Our target is an M15 family metallopeptidase from Actinotalea sp., and the sequence used here may cover just one domain of it. Its site spans a patch of loops and short helical segments, mixing polar and nonpolar groups, and a helical stretch where hydrophobic side chains lie between charged ones.

The target sequence: MGRASLMQQVKIGKKASGSVAWLDAPAAASYLRMVGAGCPSGGITDAGRTNAEQWVLWYAYLRGDLAATAAYPGTSLHETGRALDLAGPARAWVRAWGEPYGWIRDMVRNEPWHMTYVASRDTRATQTVSNPVATTPAIPTIPEPTAPTLDQEDDMPYTEDHLRRMIRDEVRTVLGIGGANLPLSEVSKIPSISTIGERTRDARDEIKLHRQAAAKGQE

We start from an 87-residue minibinder with three helices: MTEEELKQEIRSIIEALADQVDFIFDNFKDEKKRDKQLKNMVYQSKMFVYQLVDAGLSYKSGERVLDIILDELLKAYGADYEKYKDQ

In silico complex, binder last:
């Protein structure tokens, strides 16, 4: 089952600030392969970020202390260890040559420094080498999508309506309103038309209060 | 990727974004300030396309899934995603 894997932080160098730069193990291996292929090893302005570090950035952003915006904690790819912010020659190198290593430029609008590691795009990933005799020639790679001209073959054999219903159901489940099967469009026909957002938030507040009370009761 | 695997990725993204939407609505009662925070959330959430692509979607499919997630999530809070959507 596809699930979030445990992240293994691997040091890749130092940030410009002097603090340790780290990435999740697959991204770190790919970065080091790029360095071995000629990517300059300096110019790391940011890399992996702990949740605690993201909270610091978030509050600094709220205070107006950052020149740039910050992601809400839990919503930044830097927290997954698969993002690099690069400057100087390293930026230029990865922008030019990083894609075969799984490092994708320009996936964030107006952030030319931001490179994102996408494991499925890394054609240079190596199998774990354990024994020369046991080494096989085939690194398992995704089938070559040499002509991916059709979105329907890409990955989702769903109609637009099916996809939207699936996502709506998941939203309702997370927000605690999954017991009502009315389409949201039909909810707007109910006399109190201004309140679905507030009802959703009220349900979330009750869930939060239950979670807080349960945690407190277990002290 | 199976439908169940896709649902798990979608659920993960919704949980993270819903927590942020709750924070924004709880802490920014002024509509102009709240709108600024929702726009920032939408901008920063584009990072979730990478999670979906890493799980096996194309970039186009990942962008579409995230677009629908944001549309449905904000609608549940009475907000119009089109107001915060990047050009």
């Amino acid at each position: 089952m596809g699930r979030a894997s445990l992240m293994q932080q691997v040091k890749i160098g130092k940030k410009a600030s002097g603090s340790v730069a780290w990435l999740d193990a697959p991204a770190a291996a790919s970065y080091l392969r790029m360095v071995g292929a000629g990517c300059p090893s300096g110019g790391i302005t940011d890399a992996g970020r702990t949740n605690a570090e993201q909270w610091v950035l978030w509050y600094a952003y709220l205070r107006g202390d950052l020149a740039a915006t910050a992601a809400y904690p839990g919503t930044s790819l830097h927290e997954t260890g698969r993002a690099l912010d690069l400057a100087g020659p390293a930026r230029a190198w990865v922008r030019a040559w990083g894609e075969p290593y799984g490092w994708i430029r320009d996936m964030v609008r107006n952030e030319p420094w931001h490179m994102t590691y996408v494991a499925s795009r890394d054609t240079r990933a190596t199998q774990t080498v354990s024994n020369p005799v046991a080494t096989t020639p085939a690194i398992p790679t995704i089938p070559e999508p040499t002509a991916p001209t059709l979105d329907q073959e890409d990955d989702m054999p769903y109609t637009e309506d099916h996809l939207r219903r699936m996502i709506r159901d998941e939203v309702r489940t997370v927000l605690g309103i999954g017991g009502a099967n009315l389409p949201l469009s039909e909810v707007s026909k109910i006399p109190s038309i201004s309140t679905i957002g507030e009802r959703t938030r009220d349900a979330r507040d009750e869930i939060k209060l239950h979670r807080q009370a349960a945690a407190k009761g277990q002290e | 990727m199976t439908e169940e695997e896709l649902k798990q990725e979608i659920r993960s993204i919704i949980e993270a974004l819903a927590d942020q939407v709750d924070f924004i609505f709880d802490n920014f009662k002024d509509e102009k300030k709240r709108d600024k925070q929702l726009k920032n959330m939408v901008y920063q959430s584009k990072m979730f396309v990478y999670q979906l692509v890493d799980a096996g979607l194309s970039y186009k499919s990942g962008e579409r899934v995230l677009d629908i997630i944001l549309d449905e999530l904000l609608k549940a809070y009475g907000a119009d995603y089109e107001k915060y959507k990047d050009q």

All the structures and binding outcomes that follow are computational estimates, and none has been measured. Each candidate is made from the best design so far, the parent sequence, and is compared with it.

We begin with L57F, in the loop between the binder's second and third helices, and it ranks worse. Both leucine and phenylalanine lie against target M156, so the ring finds no new partner. The binder shifts, gaining backbone hydrogen bonds to target Y158 while its I10 loses target I167 and E170. Perhaps the extra bulk is awkward to accommodate.

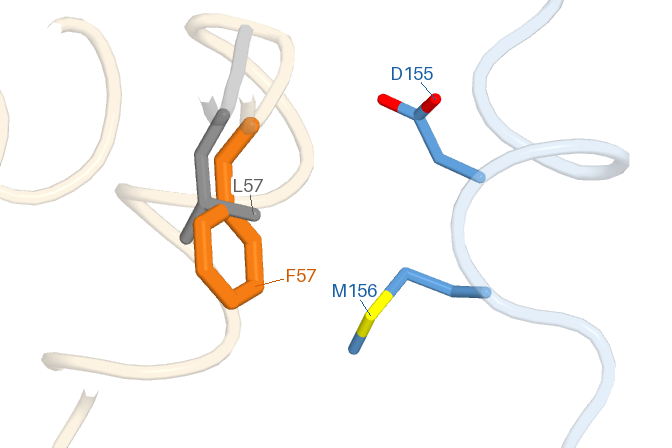
Binder mutation L57F beside target D155 and M156, with the old side chain in gray, the new one in orange and target residues in blue. Here and below, any dashes link polar atoms that lie close in one sampled model; a bond that most other predictions lack is treated as absent in the text.

Now take M47E, in helix 2, which is predicted to boost binding. Methionine rests against target L77, V108 and H114. Glutamate keeps those neighbors and adds hydrogen bonds to H114 and the backbone of L77, although binder Y43 loses its bond to target E111. This pocket seems to reward a side chain of similar reach that can accept hydrogen bonds. M47E joins the parent sequence.

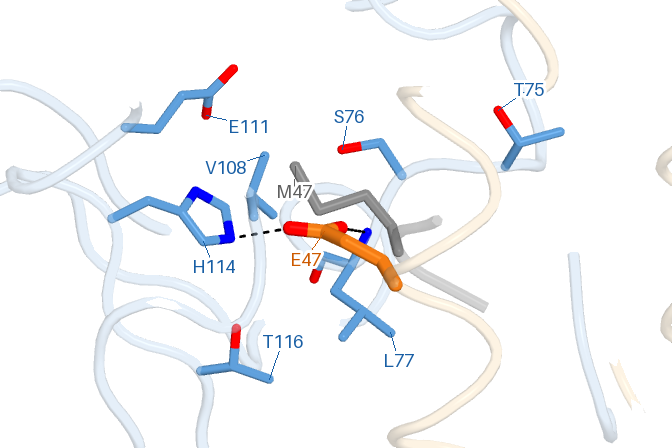
Binder mutation M47E among target residues including L77, V108, H114 and T116.

With I14V, in helix 1, the ranking is about the same. Valine, one carbon smaller, gives up contact with target E170 but still meets V171 and V174. Keeping those hydrophobic partners may be enough. The parent sequence retains isoleucine.

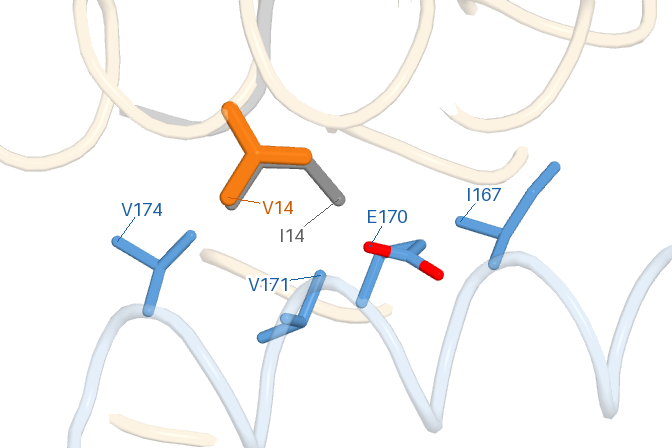
Binder mutation I14V with target I167, E170, V171 and V174.

Back in helix 2, Q51E is favored by the calculation. Glutamine only grazes target G2 and R3, whereas glutamate forms a salt bridge with R3 and leans against target L77. The two side chains are nearly the same shape, so the negative charge is the likely reason. We carry Q51E forward.

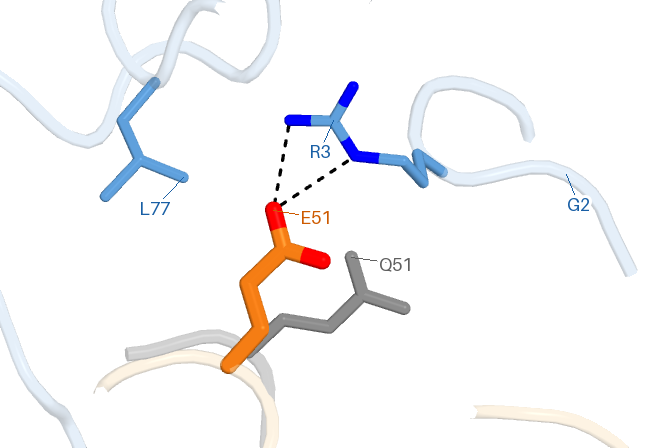
Binder mutation Q51E with target G2, R3 and L77.

The next candidate pairs Q44K in helix 2 with G78H in the loop after helix 3, and it scores above the parent sequence. Glutamine 44 hydrogen-bonds to target T69 and touches A70 and A71. Lysine bonds to the T69 backbone, stays beside A71 and adds a salt bridge to target E111.

At binder position 78, glycine has no consistent partner, while histidine meets target N181 and L184 and hydrogen-bonds to the L182 backbone. Binder A76 and Y77 also engage target L182, and binder F25 reaches target V187. The new charge pair or the wider interface could explain the gain, and we cannot separate them. Both mutations enter the parent sequence.

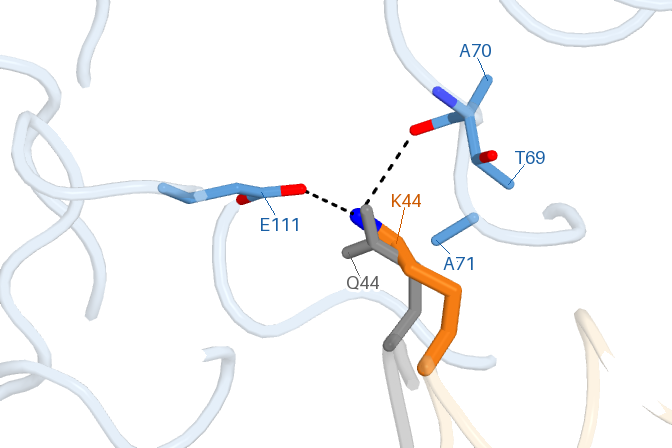
Binder mutation Q44K with target T69, A70, A71 and E111.

Combining D19T in helix 1 with Y77I in helix 3 ranks far worse. Threonine stays beside target Y72 but lacks aspartate's hydrogen bond to it. The binder's tyrosine spreads across target L175, L182 and V187, while isoleucine hardly reaches L175, and the binder settles differently. Either loss could matter, since neither mutation is tested alone.

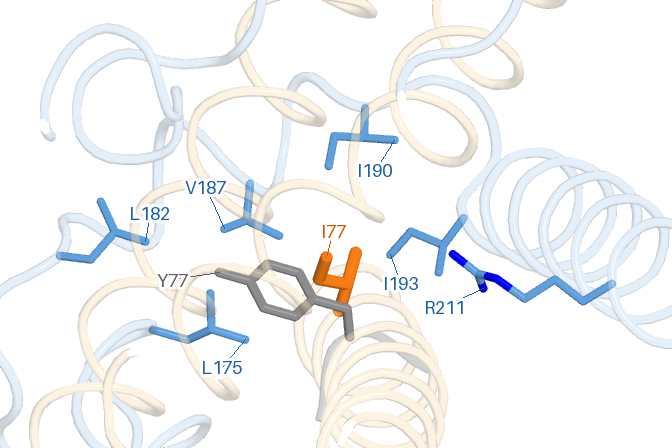
Binder mutation Y77I with target residues including L175, L182 and V187.

What about N40G, in helix 2? It is predicted to diminish binding sharply. Asparagine hydrogen-bonds to target Y61 and sits against T69, and glycine keeps only a faint contact with T69. The binder moves, and its K44 loses the bond to the target's T69 backbone. Besides removing a polar anchor, glycine may make the helix less stable.

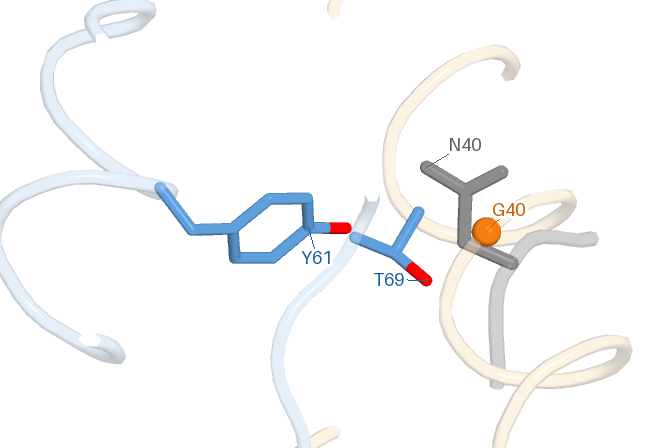
Binder mutation N40G with target Y61 and T69.

Further along that helix, D54N scores below the parent sequence. Asparagine preserves aspartate's hydrogen bonds to the backbone of target A119 and S120, along with the V118 contact, but the salt bridge to target R82 disappears. With size almost unchanged, that suggests the charge itself is useful.

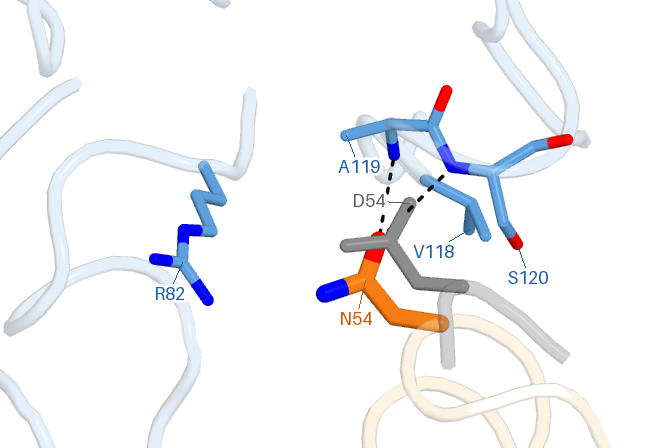
Binder mutation D54N with target R82, V118, A119 and S120.

S12N, in helix 1, is expected to hurt. Serine hydrogen-bonds to target R3, whereas asparagine finds no lasting partner. Binder E51 also loses its salt bridge to R3, so the small hydroxyl may help hold that arginine where the glutamate can reach it.

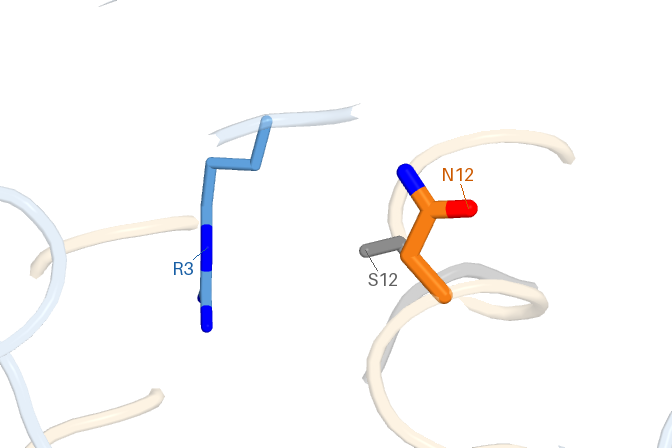
Binder mutation S12N with target R3.

Moving to helix 3, A76L is strongly disfavored by the calculation. Alanine's backbone hydrogen-bonds to that of target L182. Leucine trades this for hydrophobic contact with target L175, I177 and V187, while binder F25 loses V187 and binder N40 loses its bond to target Y61. Leucine looks well matched to its new neighbors, but its bulk may prevent the close approach of the two backbones.

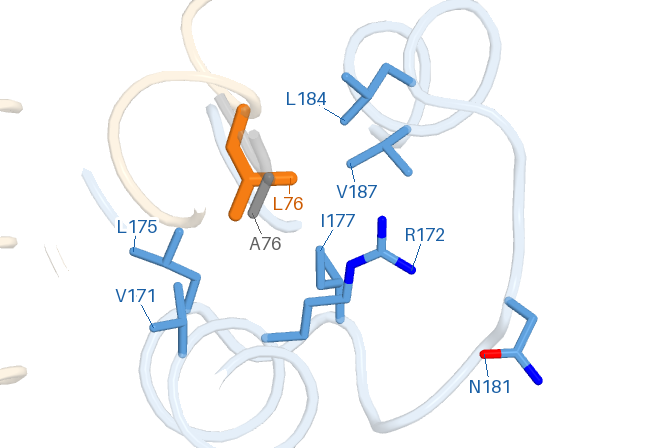
Binder mutation A76L with target residues including L175, I177 and V187.

A candidate carrying both I14T in helix 1 and I69A in helix 3 ranks worse. Threonine keeps target V171 and V174 and loses E170, just as valine does. At position 69, isoleucine rests on target I167, while alanine scarcely reaches I167 or V171. The cost could come from thinner packing there, from a hydroxyl among the target's valines, or from both.

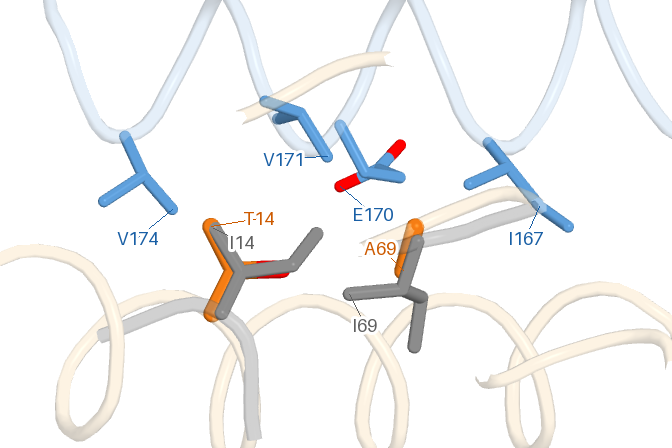
Binder mutations I14T and I69A with target I167, E170, V171 and V174.

We return to helix 2 with E51W, which scores far below the parent sequence. By now the glutamate forms salt bridges with both R3 and R82 of the target. Tryptophan retains only the contact with target L77. As with the original glutamine, a neutral side chain appears to serve these arginines less well, and the large ring may add crowding.

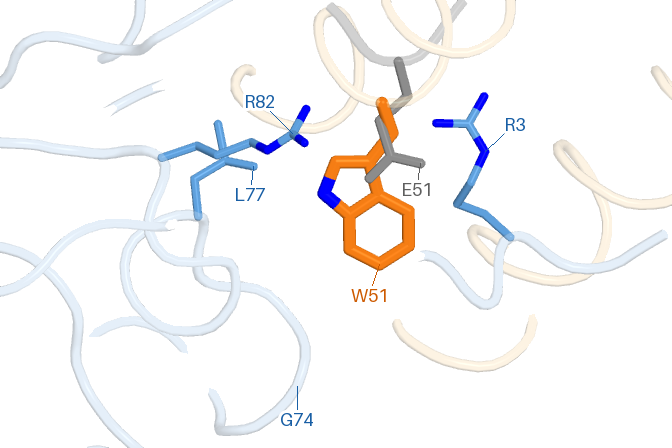
Binder mutation E51W with target R3, G74, L77 and R82.

One turn away, E47P is expected to hurt considerably. In the parent sequence, glutamate hydrogen-bonds to target H114 and T116 and nestles against L77 and V108. Proline touches only L77, and the binder changes position. Proline also lacks the backbone hydrogen that a helix relies on, so distortion may compound the missing bonds.

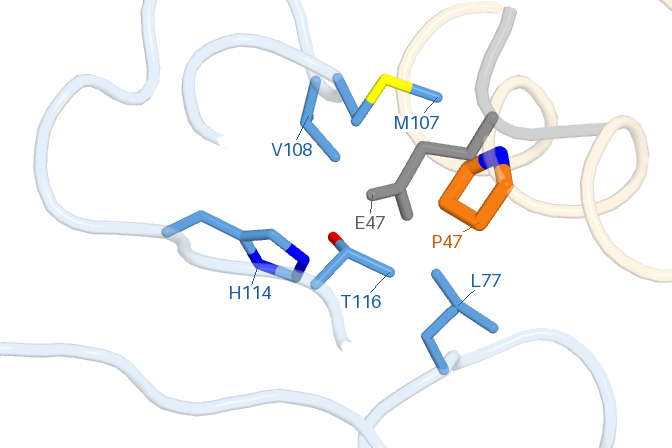
Binder mutation E47P with target L77, M107, V108, H114 and T116.

Changing two neighbors in helix 2, K46R and E47Y, gives a candidate that ranks far worse. Lysine lies along target M107, whereas arginine ends up near target R109, a like charge. Tyrosine keeps target L77 but loses glutamate's hydrogen bonds to H114 and T116, and the binder is displaced. Repulsion and a poor fit in the pocket are both plausible, and their shares are unknown.

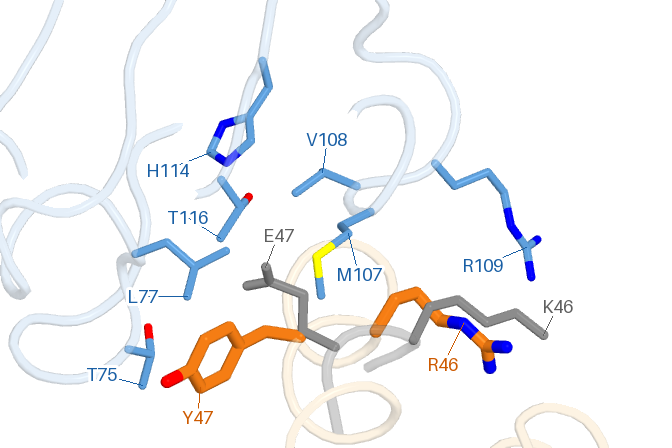
Binder mutations K46R and E47Y with target residues including L77, M107, R109, H114 and T116.

In the loop after helix 2, L57D is predicted to diminish binding. Leucine's contact with target M156 goes, and aspartate establishes nothing steady in its place. A short, charged side chain is probably a poor companion for methionine. Recalling phenylalanine at this position, we can infer that both size and hydrophobicity count.

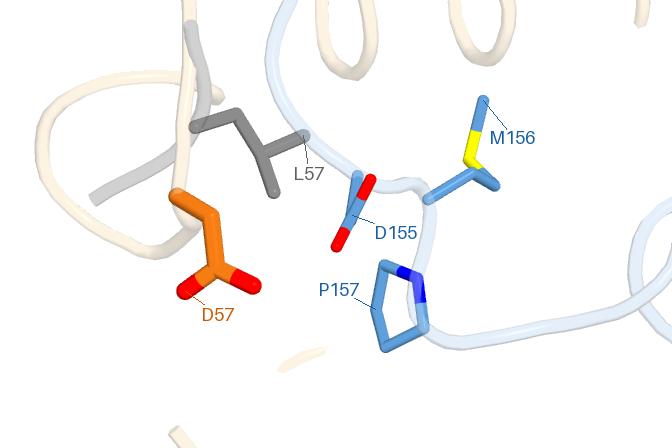
Binder mutation L57D with target D155, M156 and P157.

Consider Q20M, in helix 1, which the calculation heavily disfavors. Glutamine and methionine both lie against target Y72, so the local contacts do not explain the result. Elsewhere, binder K46 loses target M107, and binder Y50 loses target L77 and its hydrogen bond to the M107 backbone, though how the mutation would cause this is unclear.

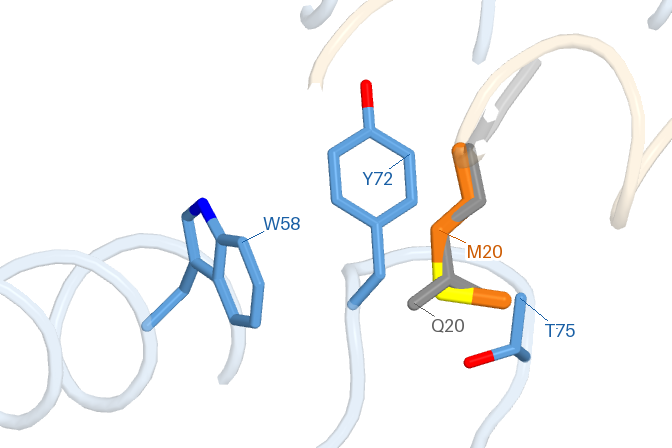
Binder mutation Q20M with target W58, Y72 and T75.

The best design overall therefore carries Q44K, M47E, Q51E and G78H. It ranks far better than the starting design, and its interface is predicted with confidence.

Here is its sequence: MTEEELKQEIRSIIEALADQVDFIFDNFKDEKKRDKQLKNMVYKSKEFVYELVDAGLSYKSGERVLDIILDELLKAYHADYEKYKDQ

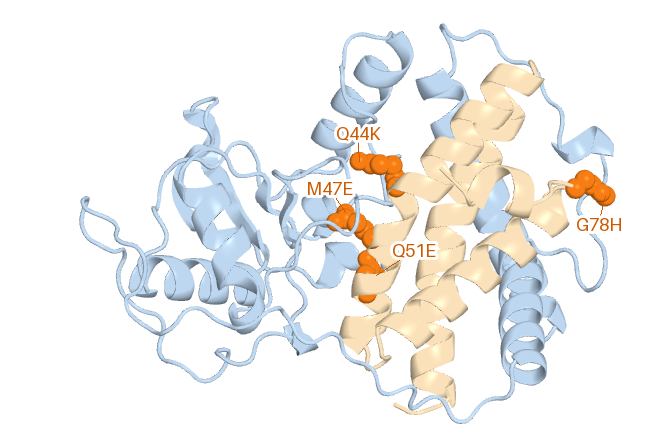
The whole final complex, with the target in pale blue, the binder in pale orange and the side chains changed by Q44K, M47E, Q51E and G78H as orange spheres.

So what does this target want from a binder? Along helix 2, the predictions favor well-placed charges and hydrogen bonds: glutamate at 47 for target H114 and T116, glutamate at 51 for target R3 and R82, aspartate at 54 for that same R82, and asparagine at 40 for target Y61. Lysine at 44, facing target E111, and histidine at 78, reaching the target's L182 backbone, are favored as a pair.

On helix 1, the predictions prefer serine at 12 beside target R3 and glutamine at 20 beside target Y72. Toward the target's hydrophobic stretch, they favor isoleucine or valine at binder position 14, leucine at 57 and a small alanine at 76. Binder D19, K46, I69 and Y77 also look worth keeping, although that evidence comes only from paired mutations.

What the predictions discourage is removing the acidic groups on helix 2, putting glycine at 40 or proline at 47, placing an acid at 57, and adding bulk at 57 or 76. The designs they favor add polar partners for the target while leaving the existing hydrophobic fit and backbone contacts largely intact.